# Substitutions in a minibinder designed against a RidA family protein

The target was a RidA family protein from Actinomycetes.

Target sequence: MIQSISGQTAMSKEGKHEHNGDVAAQLALSIDNIEAVLAEAGMSLSNLVRLNVYTTDVDLLFQHHGVLAGRLGAAGVSPTTTMLGVMRLAIPGQMVELEGTAVA

Starting binder, 92 residues: SAEERAERRALRMAREEGFTVDRVPVPEEGAYVVLMKFNPDPDYIYRAVILDANADIVEDVELEPEDDAVAARRRLPGGVYFFLFKREPRPQ

Predicted structure:
Amino acid sequence: MIQSISGQTAMSKEGKHEHNGDVAAQLALSIDNIEAVLAEAGMSLSNLVRLNVYTTDVDLLFQHHGVLAGRLGAAGVSPTTTMLGVMRLAIPGQMVELEGTAVA
Amino acid sequence: SAEERAERRALRMAREEGFTVDRVPVPEEGAYVVLMKFNPDPDYIYRAVILDANADIVEDVELEPEDDAVAARRRLPGGVYFFLFKREPRPQ
């Protein structure tokens, strides 16, 4: 089974973008939202094979990549990962967006 | 088209050489790109190849250690790219 994961951001359950100005917190919540999407498909982070990271500041995100590395390491996976620096993302204050592919 | 030819080359490399393939559109203004693997296995080397939409190899590199990852950094002009990743046992 192959699951595509559309771009996930730091959105709360109420549909508000959270943590403006705090890339580490945005990254953590974006990973949580990836995990929630996977759970709906009966999967977990352990099923990730590909991850795409979009950020407005590559150097800043990389300074905080331990947030992502820690979650992936705890799940025992090392998906292929690309990080793209973009001029801006769709939501005001958004600094990061994650998409990817999972396989079960 | 040239992009279809590039995709066929990428899929051949995946099938024949063990690469994974990721089609990545880069915005018209270009992007700064990091190709990476988190938590790499120290017994392996990690290699990345970038094909452009003309089926040309524009990068073929070994990813370098950077903290708890291996990575390569590139600035790419706008267009569609195919990013290919594989790992190989480290030579003795």

All structures and binding effects here are model predictions, and experiments might show something different.

## 1. Asp22Ser and Leu35Lys

Asp22Ser and Leu35Lys, placed in the starting design, seemed highly unfavorable to predicted binding. The binder's Asp22, on its first strand, had formed a salt bridge with target Arg50 and a hydrogen bond to target Asn52. Leu35, on the binder's second strand, had grazed target Thr81.

The variant could not be placed reliably on the target. Serine gave up a charge and lysine added one, but their effects could not be separated. The starting design remained the incumbent, the best so far.

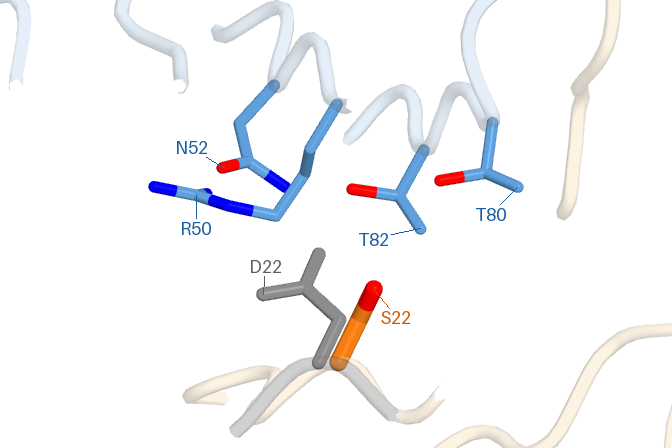
Asp22Ser, laid onto the earlier design's pose near target Arg50, Asn52, Thr80 and Thr82, with the old side chain gray, the new one orange and target residues blue. Each close-up shows one of several predicted models, with close polar atoms joined by dashes; the description keeps to bonds found in a majority of the models.

## 2. Met36His

In the Met36His variant, predicted recognition of the target was far poorer than in the incumbent. Binder Met36 had rested against target Phe62 and Thr81, while its backbone hydrogen-bonded to that of Thr81. With histidine, no dependable binding mode emerged. A polar ring was probably a poor replacement for a flexible, greasy chain beside the target's phenylalanine, and methionine stayed.

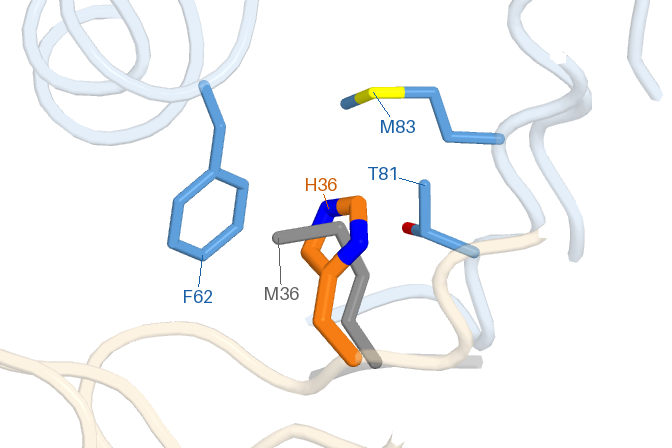
Met36His beside target Phe62, Thr81 and Met83.

## 3. Phe38Asn and Asn39Ser

Phe38Asn with Asn39Ser greatly weakened predicted binding. Binder Phe38, on the second strand, had nestled among target His65, Leu68, Ala69, Leu72 and Thr81. Asn39, in the following binder loop, had hydrogen-bonded to the backbone of target Ala69.

The model could not settle on a complex, and the pair was dropped. Asparagine would fill that largely nonpolar pocket poorly, though the shorter side chain at binder position 39 may also have mattered.

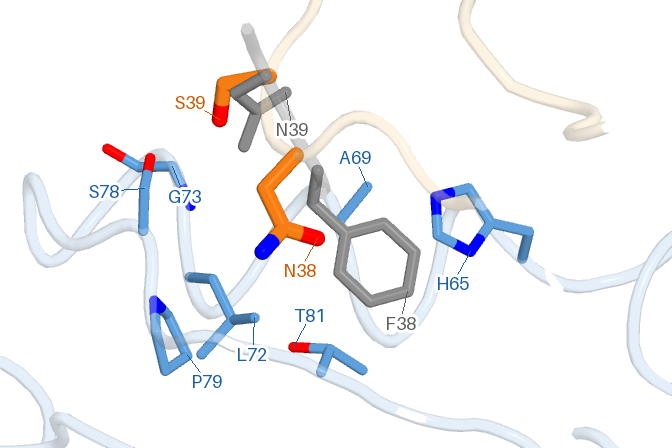
Phe38Asn and Asn39Ser with target His65, Ala69, Leu72, Ser78 and Thr81.

## 4. Val34Phe and Glu66Leu

Under Val34Phe and Glu66Leu, interaction with the target was predicted to be strongly disfavored. Binder Val34 had met target Met83 through both its side chain and a backbone hydrogen bond. Glu66, on the binder's fifth strand, had leaned on target Phe62.

Both replacements were hydrophobic, yet the variant's placement was uncertain and it was discarded. Adding nonpolar surface near a nonpolar patch was evidently not enough.

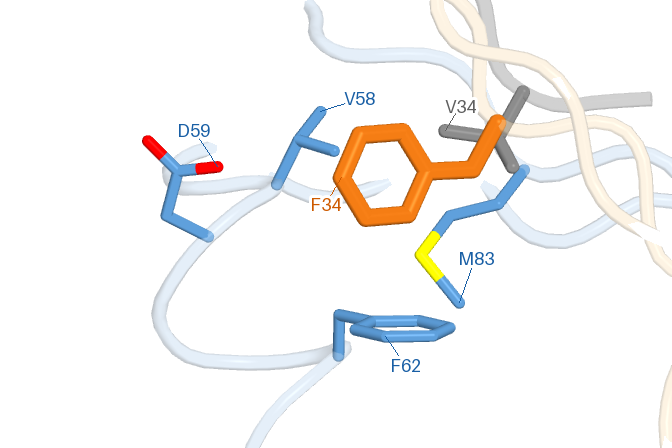
Val34Phe near target Val58, Asp59, Phe62 and Met83.

## 5. Arg73Val and Phe85His

Predicted binding after Arg73Val and Phe85His was worse than that of the incumbent. Both sites lay on the binder's sixth strand, where Arg73 had brushed target Val58, Asp59 and Phe62, and Phe85 had covered target Thr80.

No trustworthy complex was obtained, and neither substitution was kept. The cost could have come from removing a positive charge near the target's aspartate, from putting a more polar ring over its threonine, or from both.

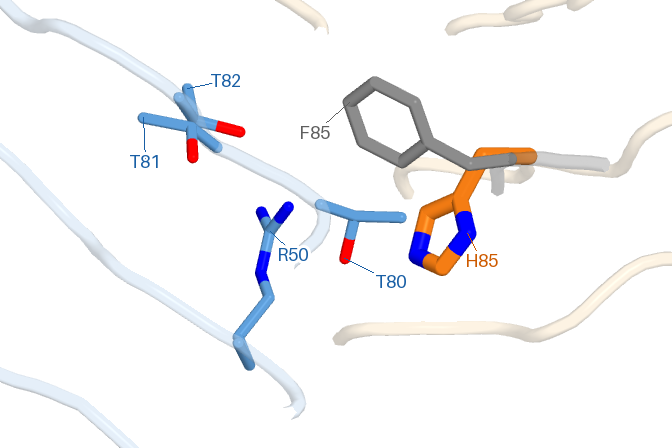
Phe85His near target Arg50, Thr80, Thr81 and Thr82.

## 6. Glu29Asp and Met36Phe

Per the model, Glu29Asp with Met36Phe impaired recognition of the target. In a binder loop, the shorter Asp29 only skimmed target Met87, which glutamate had lain against. Binder Phe36 preserved methionine's contacts and also reached target Met83.

Nearby contacts shifted: binder Leu35 gained target Thr82, but binder Lys37 came off target Pro79 and Thr80, and binder Phe38 off target Thr81. The rigid ring may have displaced its neighbors, although the loop substitution could also have contributed. The incumbent stayed.

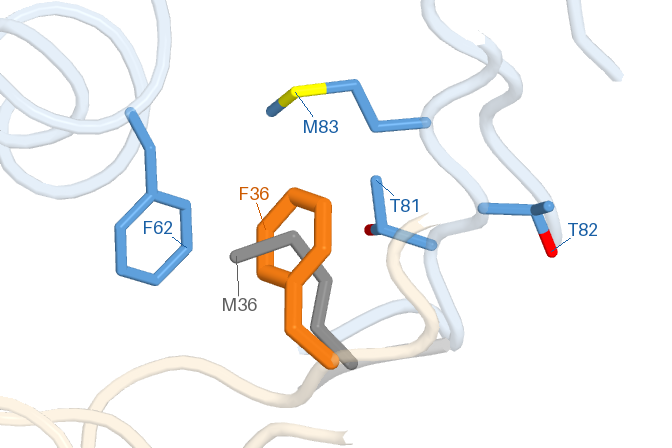
Met36Phe with target Phe62, Thr81, Thr82 and Met83.

## 7. Asp22Trp

Asp22Trp seemed inconsequential for predicted binding. The binder lost its salt bridge to target Arg50 and its hydrogen bond to target Asn52, and instead laid the indole ring against target Arg50 and Thr80. The new surface contact may have offset the polar losses, which suggested that the salt bridge was dispensable. The substitution was not carried forward.

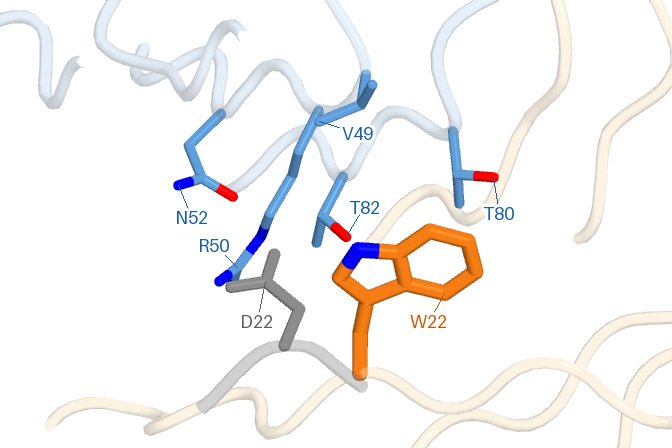
Asp22Trp beside target Arg50, Asn52, Thr80 and Thr82.

## 8. Asp22Asn and Ala69Val

In the variant with Asp22Asn and Ala69Val, predicted recognition was improved over the incumbent. Binder Asn22 traded the salt bridge for hydrogen bonds to target Arg50, Asn52 and Thr82. Unlike aspartate, an amide can both donate and accept, which plausibly suited this polar cluster.

On the binder's sixth strand, Ala69 had only just reached target His65, whereas Val69 sat against both His65 and Phe62 of the target. Binder Val24 also gained target Thr82, and binder Met36 gained target Met83. Either substitution could explain the improvement, and both entered the new incumbent.

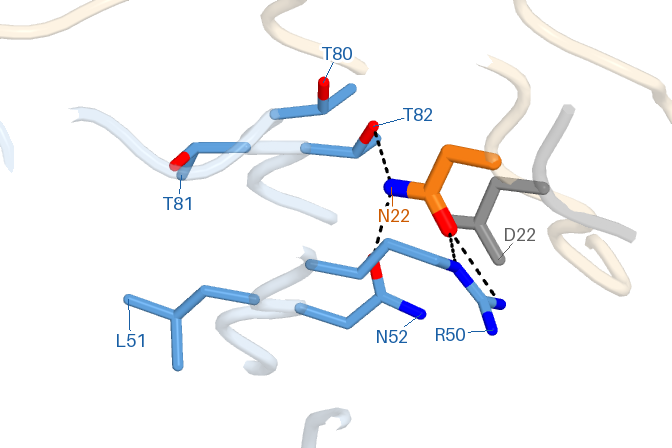
Asp22Asn with target Arg50, Asn52, Thr80 and Thr82.

## 9. Asn22Asp and Phe38Pro

Asn22Asp with Phe38Pro sharply weakened predicted binding. Restoring the binder's aspartate brought back the salt bridge to target Arg50 at the expense of asparagine's hydrogen bonds.

Binder Pro38 still touched much of the pocket but lost target His65 and the backbone hydrogen bond to target Ser78, and binder Asn39 lost its bond to target Ala69. Proline is small and has no backbone NH to donate, so it was a likely culprit, though not tested alone. The variant was set aside.

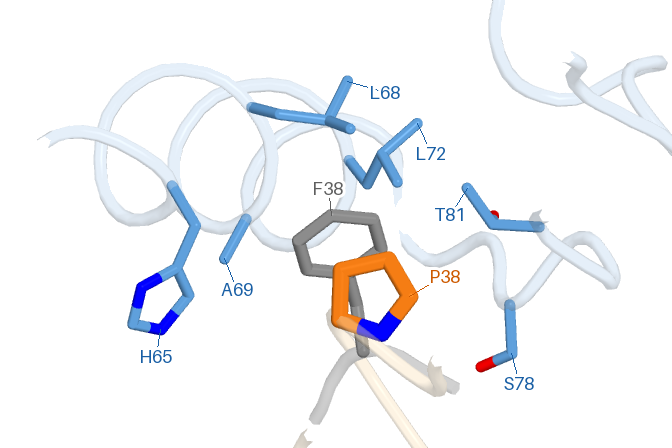
Phe38Pro among target His65, Leu68, Ala69, Leu72, Ser78 and Thr81.

## 10. Glu29Gln and Phe38Pro

Under Glu29Gln and Phe38Pro, interaction was predicted to be heavily disfavored. Glutamine kept the length of the binder side chain that had met target Met87, while proline again removed the ring from the pocket by target Leu68 and Leu72. This time no reliable arrangement was found, and the incumbent stood. The recurring loss, with different accompanying substitutions, pointed toward a need for binder Phe38.

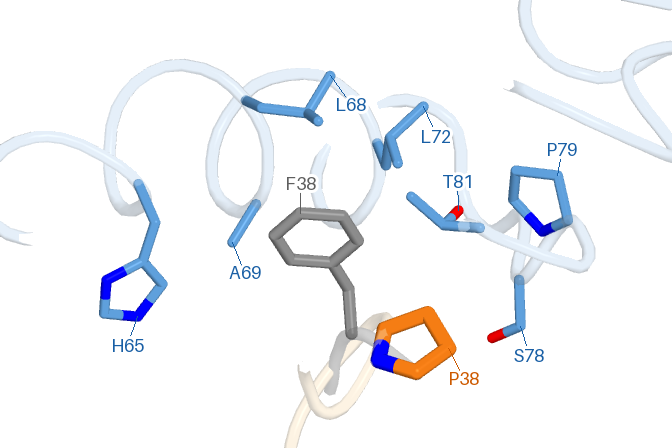
Phe38Pro near target His65, Leu68, Ala69, Leu72, Ser78 and Pro79.

## 11. Lys37Val

Predicted binding after Lys37Val was better than that of the incumbent. Binder Lys37 had hydrogen-bonded to the backbone of target Ser78 and lain along target Thr80, while valine made only glancing contact with target Ser78 and Pro79.

The gains appeared in its neighbors. Binder Leu35 settled onto target Thr82, and the backbone of binder Asn39 bonded to target Ser78, although binder Val24 and Val69 slipped off target Thr82 and His65, respectively. Valine favors strand geometry and may have helped the second strand seat itself. This variant became the incumbent.

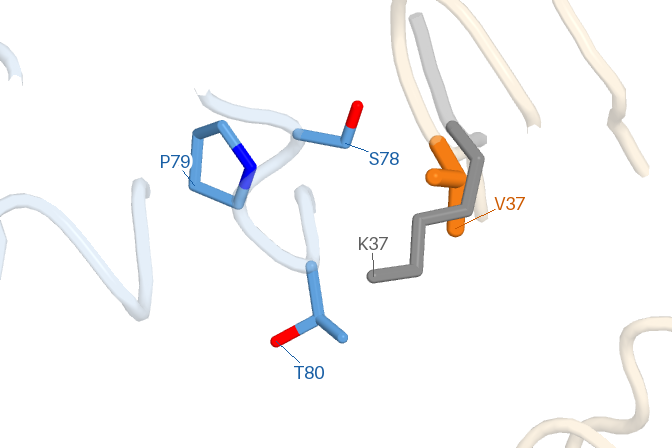
Lys37Val beside target Ser78, Pro79 and Thr80.

## 12. Tyr32Glu

Per the model, Tyr32Glu left recognition of the target about the same. Like tyrosine, binder Glu32 touched target Val58 and made a backbone hydrogen bond to target Gly85, but it brought a negative charge close to target Asp59.

Elsewhere, binder Thr20 and Val24 gained contacts, while binder Leu35 and Asp68 lost theirs. The aromatic ring appeared unnecessary at this end of the second strand, but the substitution was not adopted here.

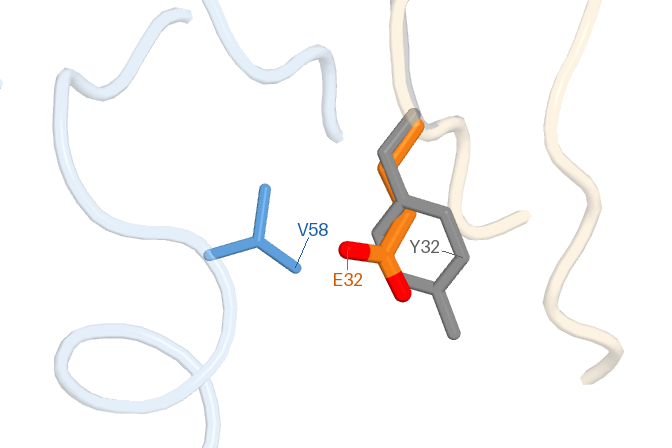
Tyr32Glu next to target Val58.

## 13. Val37Glu

Val37Glu seemed very unfavorable to predicted binding. Binder Glu37 made firmer contact with target Ser78 than valine had. However, binder Leu35 left target Thr82, binder Asn39 lost its backbone bond to target Ser78, and binder Asp67 left target His65.

The Leu35 and Asn39 contacts had also been missing with lysine, suggesting that a long, charged side chain here unsettled the strand. Valine was retained.

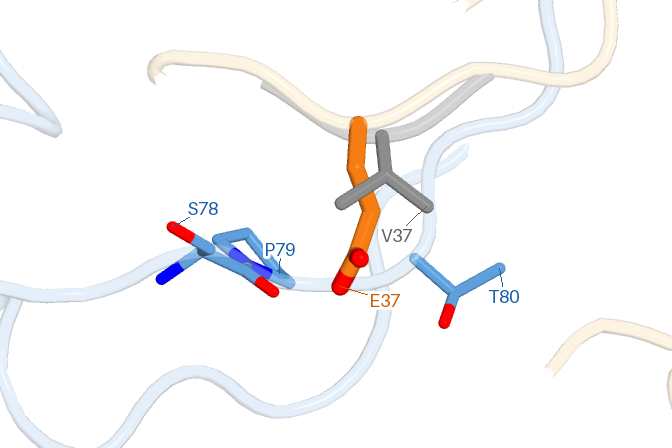
Val37Glu beside target Ser78, Pro79 and Thr80.

## 14. Tyr32Glu and Phe82Trp

In the variant with Tyr32Glu and Phe82Trp, predicted recognition was improved over the incumbent. Binder Glu32 behaved as before, touching target Val58 and bonding to target Gly85 despite the nearby like charge. At position 82, on the binder's sixth strand, neither ring made lasting contact with the target.

Since Tyr32Glu alone had been neutral in the same incumbent, the gain pointed to Phe82Trp, by itself or in combination. The contacts did not explain it, though an effect on the binder's own fold was conceivable. Both substitutions were carried forward.

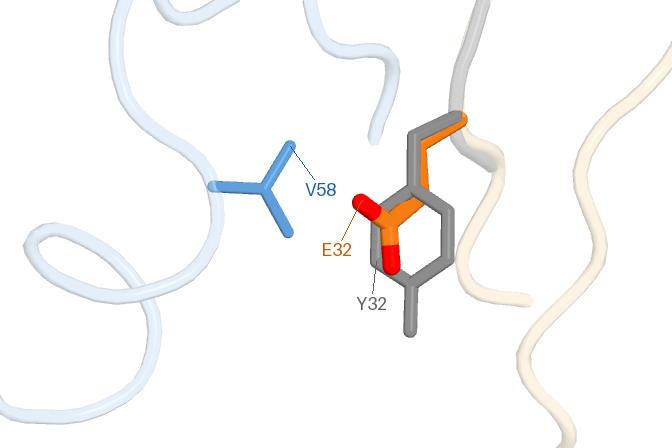
Tyr32Glu shown with target Val58.

## 15. Glu32Leu and Val33Ser

Glu32Leu with Val33Ser severely weakened predicted binding. Binder Leu32 kept the contacts with target Val58 and Gly85 and removed the like-charge pairing. Binder Ser33, however, only grazed target Met83 and Leu84, where valine had sat firmly against Leu84.

Binder Leu35 also lost target Thr82, and a salt bridge between binder Arg73 and target Asp59 disappeared. Position 32 had accepted quite different residues, so the loss of valine's nonpolar branch was the likelier cause, though unproven. The pair was dropped.

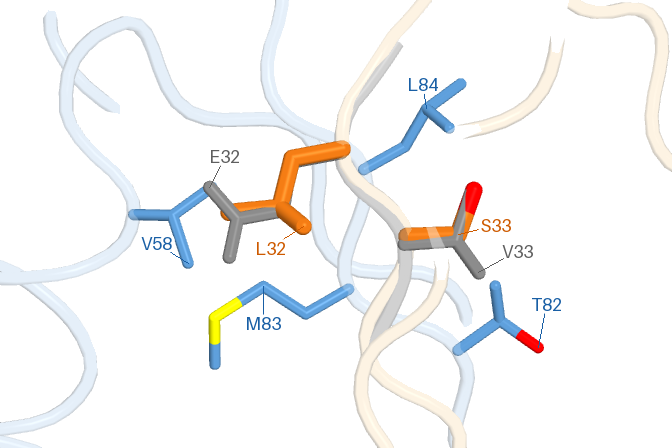
Glu32Leu and Val33Ser with target Val58, Thr82, Met83 and Leu84.

## 16. Glu32Trp and Val37Gln

Under Glu32Trp and Val37Gln, interaction was predicted to be markedly disfavored. Binder Trp32 held the backbone bond to target Gly85 but lost touch with target Val58. Binder Gln37 hydrogen-bonded to target Ser78 and reached target Thr80.

Yet the binder's Leu35, Asn39 and Asp67 lost the same contacts as with Val37Glu. That echo suggested that a long polar side chain at position 37 was disruptive even without a charge, although tryptophan may have added to the cost. Neither was kept.

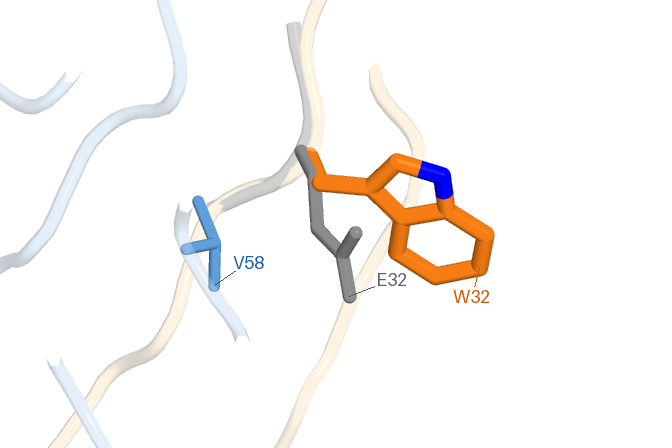
Glu32Trp near target Val58.

## 17. Val34Phe and Asn39Glu

Predicted binding after Val34Phe and Asn39Glu was far worse than that of the incumbent. Binder Phe34 kept its hold on target Met83 and extended to target Val58 and Phe62. Binder Glu39 lost asparagine's hydrogen bonds to target Ala69 and Ser78, remaining only loosely in touch, and binder Asn22 lost its bond to target Thr82.

Glutamate's side chain cannot ordinarily donate to a backbone carbonyl, which may explain part of the loss. Still, both variants containing Val34Phe had fared badly, so its bulk remained suspect too. The incumbent stayed.

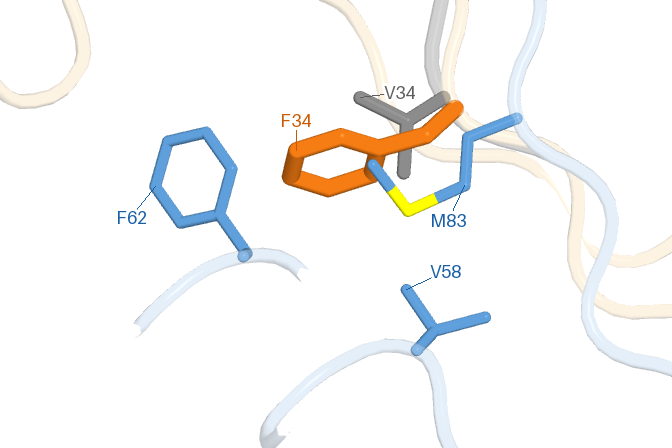
Val34Phe with target Val58, Phe62 and Met83.

## 18. Val33Ile and Phe85Leu

Per the model, Val33Ile with Phe85Leu impaired recognition of the target. Binder Ile33 still met target Leu84, binder Leu85 still met target Thr80, and binder Thr20 even gained a hydrogen bond to Thr80. These contacts offered no explanation for the decline, and the variant was not retained.

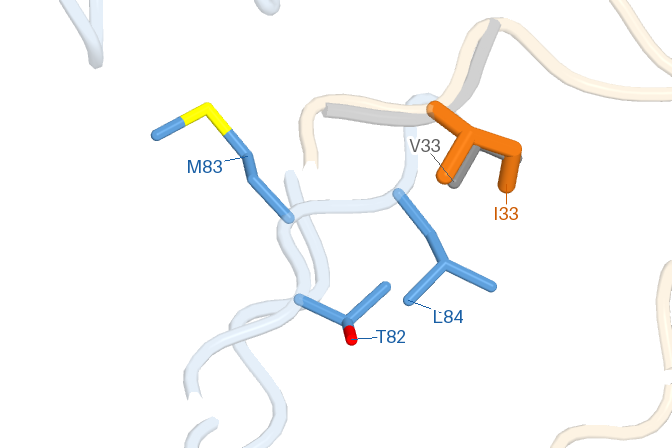
Val33Ile beside target Thr82, Met83 and Leu84.

## 19. Asn22Met and Asp68Glu

Asn22Met with Asp68Glu seemed unfavorable to predicted binding. Binder Met22 lay across target Arg50, Thr80 and Thr82 but gave up asparagine's hydrogen bonds. In a binder loop, Glu68 kept aspartate's bond to target His65 and also touched target Ala69.

Binder Val34 gained target Phe62, while binder Leu35 and Asp67 lost target Thr82 and His65, respectively. The missing hydrogen bonds may have mattered, but tryptophan had earlier matched aspartate without them, so the cause stayed uncertain. The incumbent was unchanged.

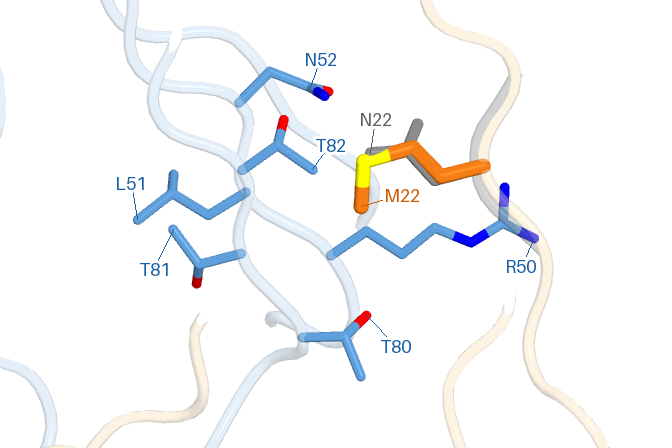
Asn22Met with target Arg50, Asn52, Thr80 and Thr82.

## What the predictions favored

The best design was variant 14, carrying Asp22Asn, Tyr32Glu, Lys37Val, Ala69Val and Phe82Trp. Its interface was modelled with confidence, and its predicted binding was far better than that of the starting design.

Final binder: SAEERAERRALRMAREEGFTVNRVPVPEEGAEVVLMVFNPDPDYIYRAVILDANADIVEDVELEPEDDVVAARRRLPGGVYWFLFKREPRPQ

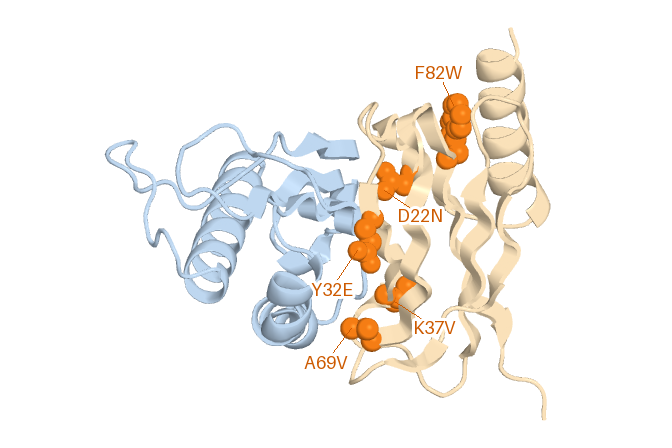
The final complex, with the target pale blue, the binder pale orange and side chains that differ from the start as orange spheres.

The predictions favored a binder strand paired along the target's own, with backbone hydrogen bonds from binder positions 32, 34 and 36 to target Gly85, Met83 and Thr81. The preferred side chains there were mostly nonpolar: binder Val33 against target Leu84, Val34 against target Met83, Met36 beside target Phe62, and Phe38 in the pocket by target Leu68 and Leu72. Binder position 37 did best with a compact valine, while position 32 accepted tyrosine or glutamate.

Around that strand, the best design used the amides of binder Asn22 and Asn39 to bond with the target's Arg50, Asn52 and Thr82 cluster and its Ala69 backbone, respectively. Binder Val69 and Phe85 covered target Phe62 and Thr80, and binder Arg73 paired with target Asp59. Binder Trp82 appeared to help without a steady target contact. Most of these preferences came from paired substitutions and were correspondingly tentative.

The clearest things to avoid in the binder, by these predictions, were histidine at position 36 and long polar side chains at 37. Variants that replaced Phe38 or Asn39, enlarged Val34 or made position 33 polar also fared badly. Extra contacts at one residue were no bargain when its neighbors lost theirs.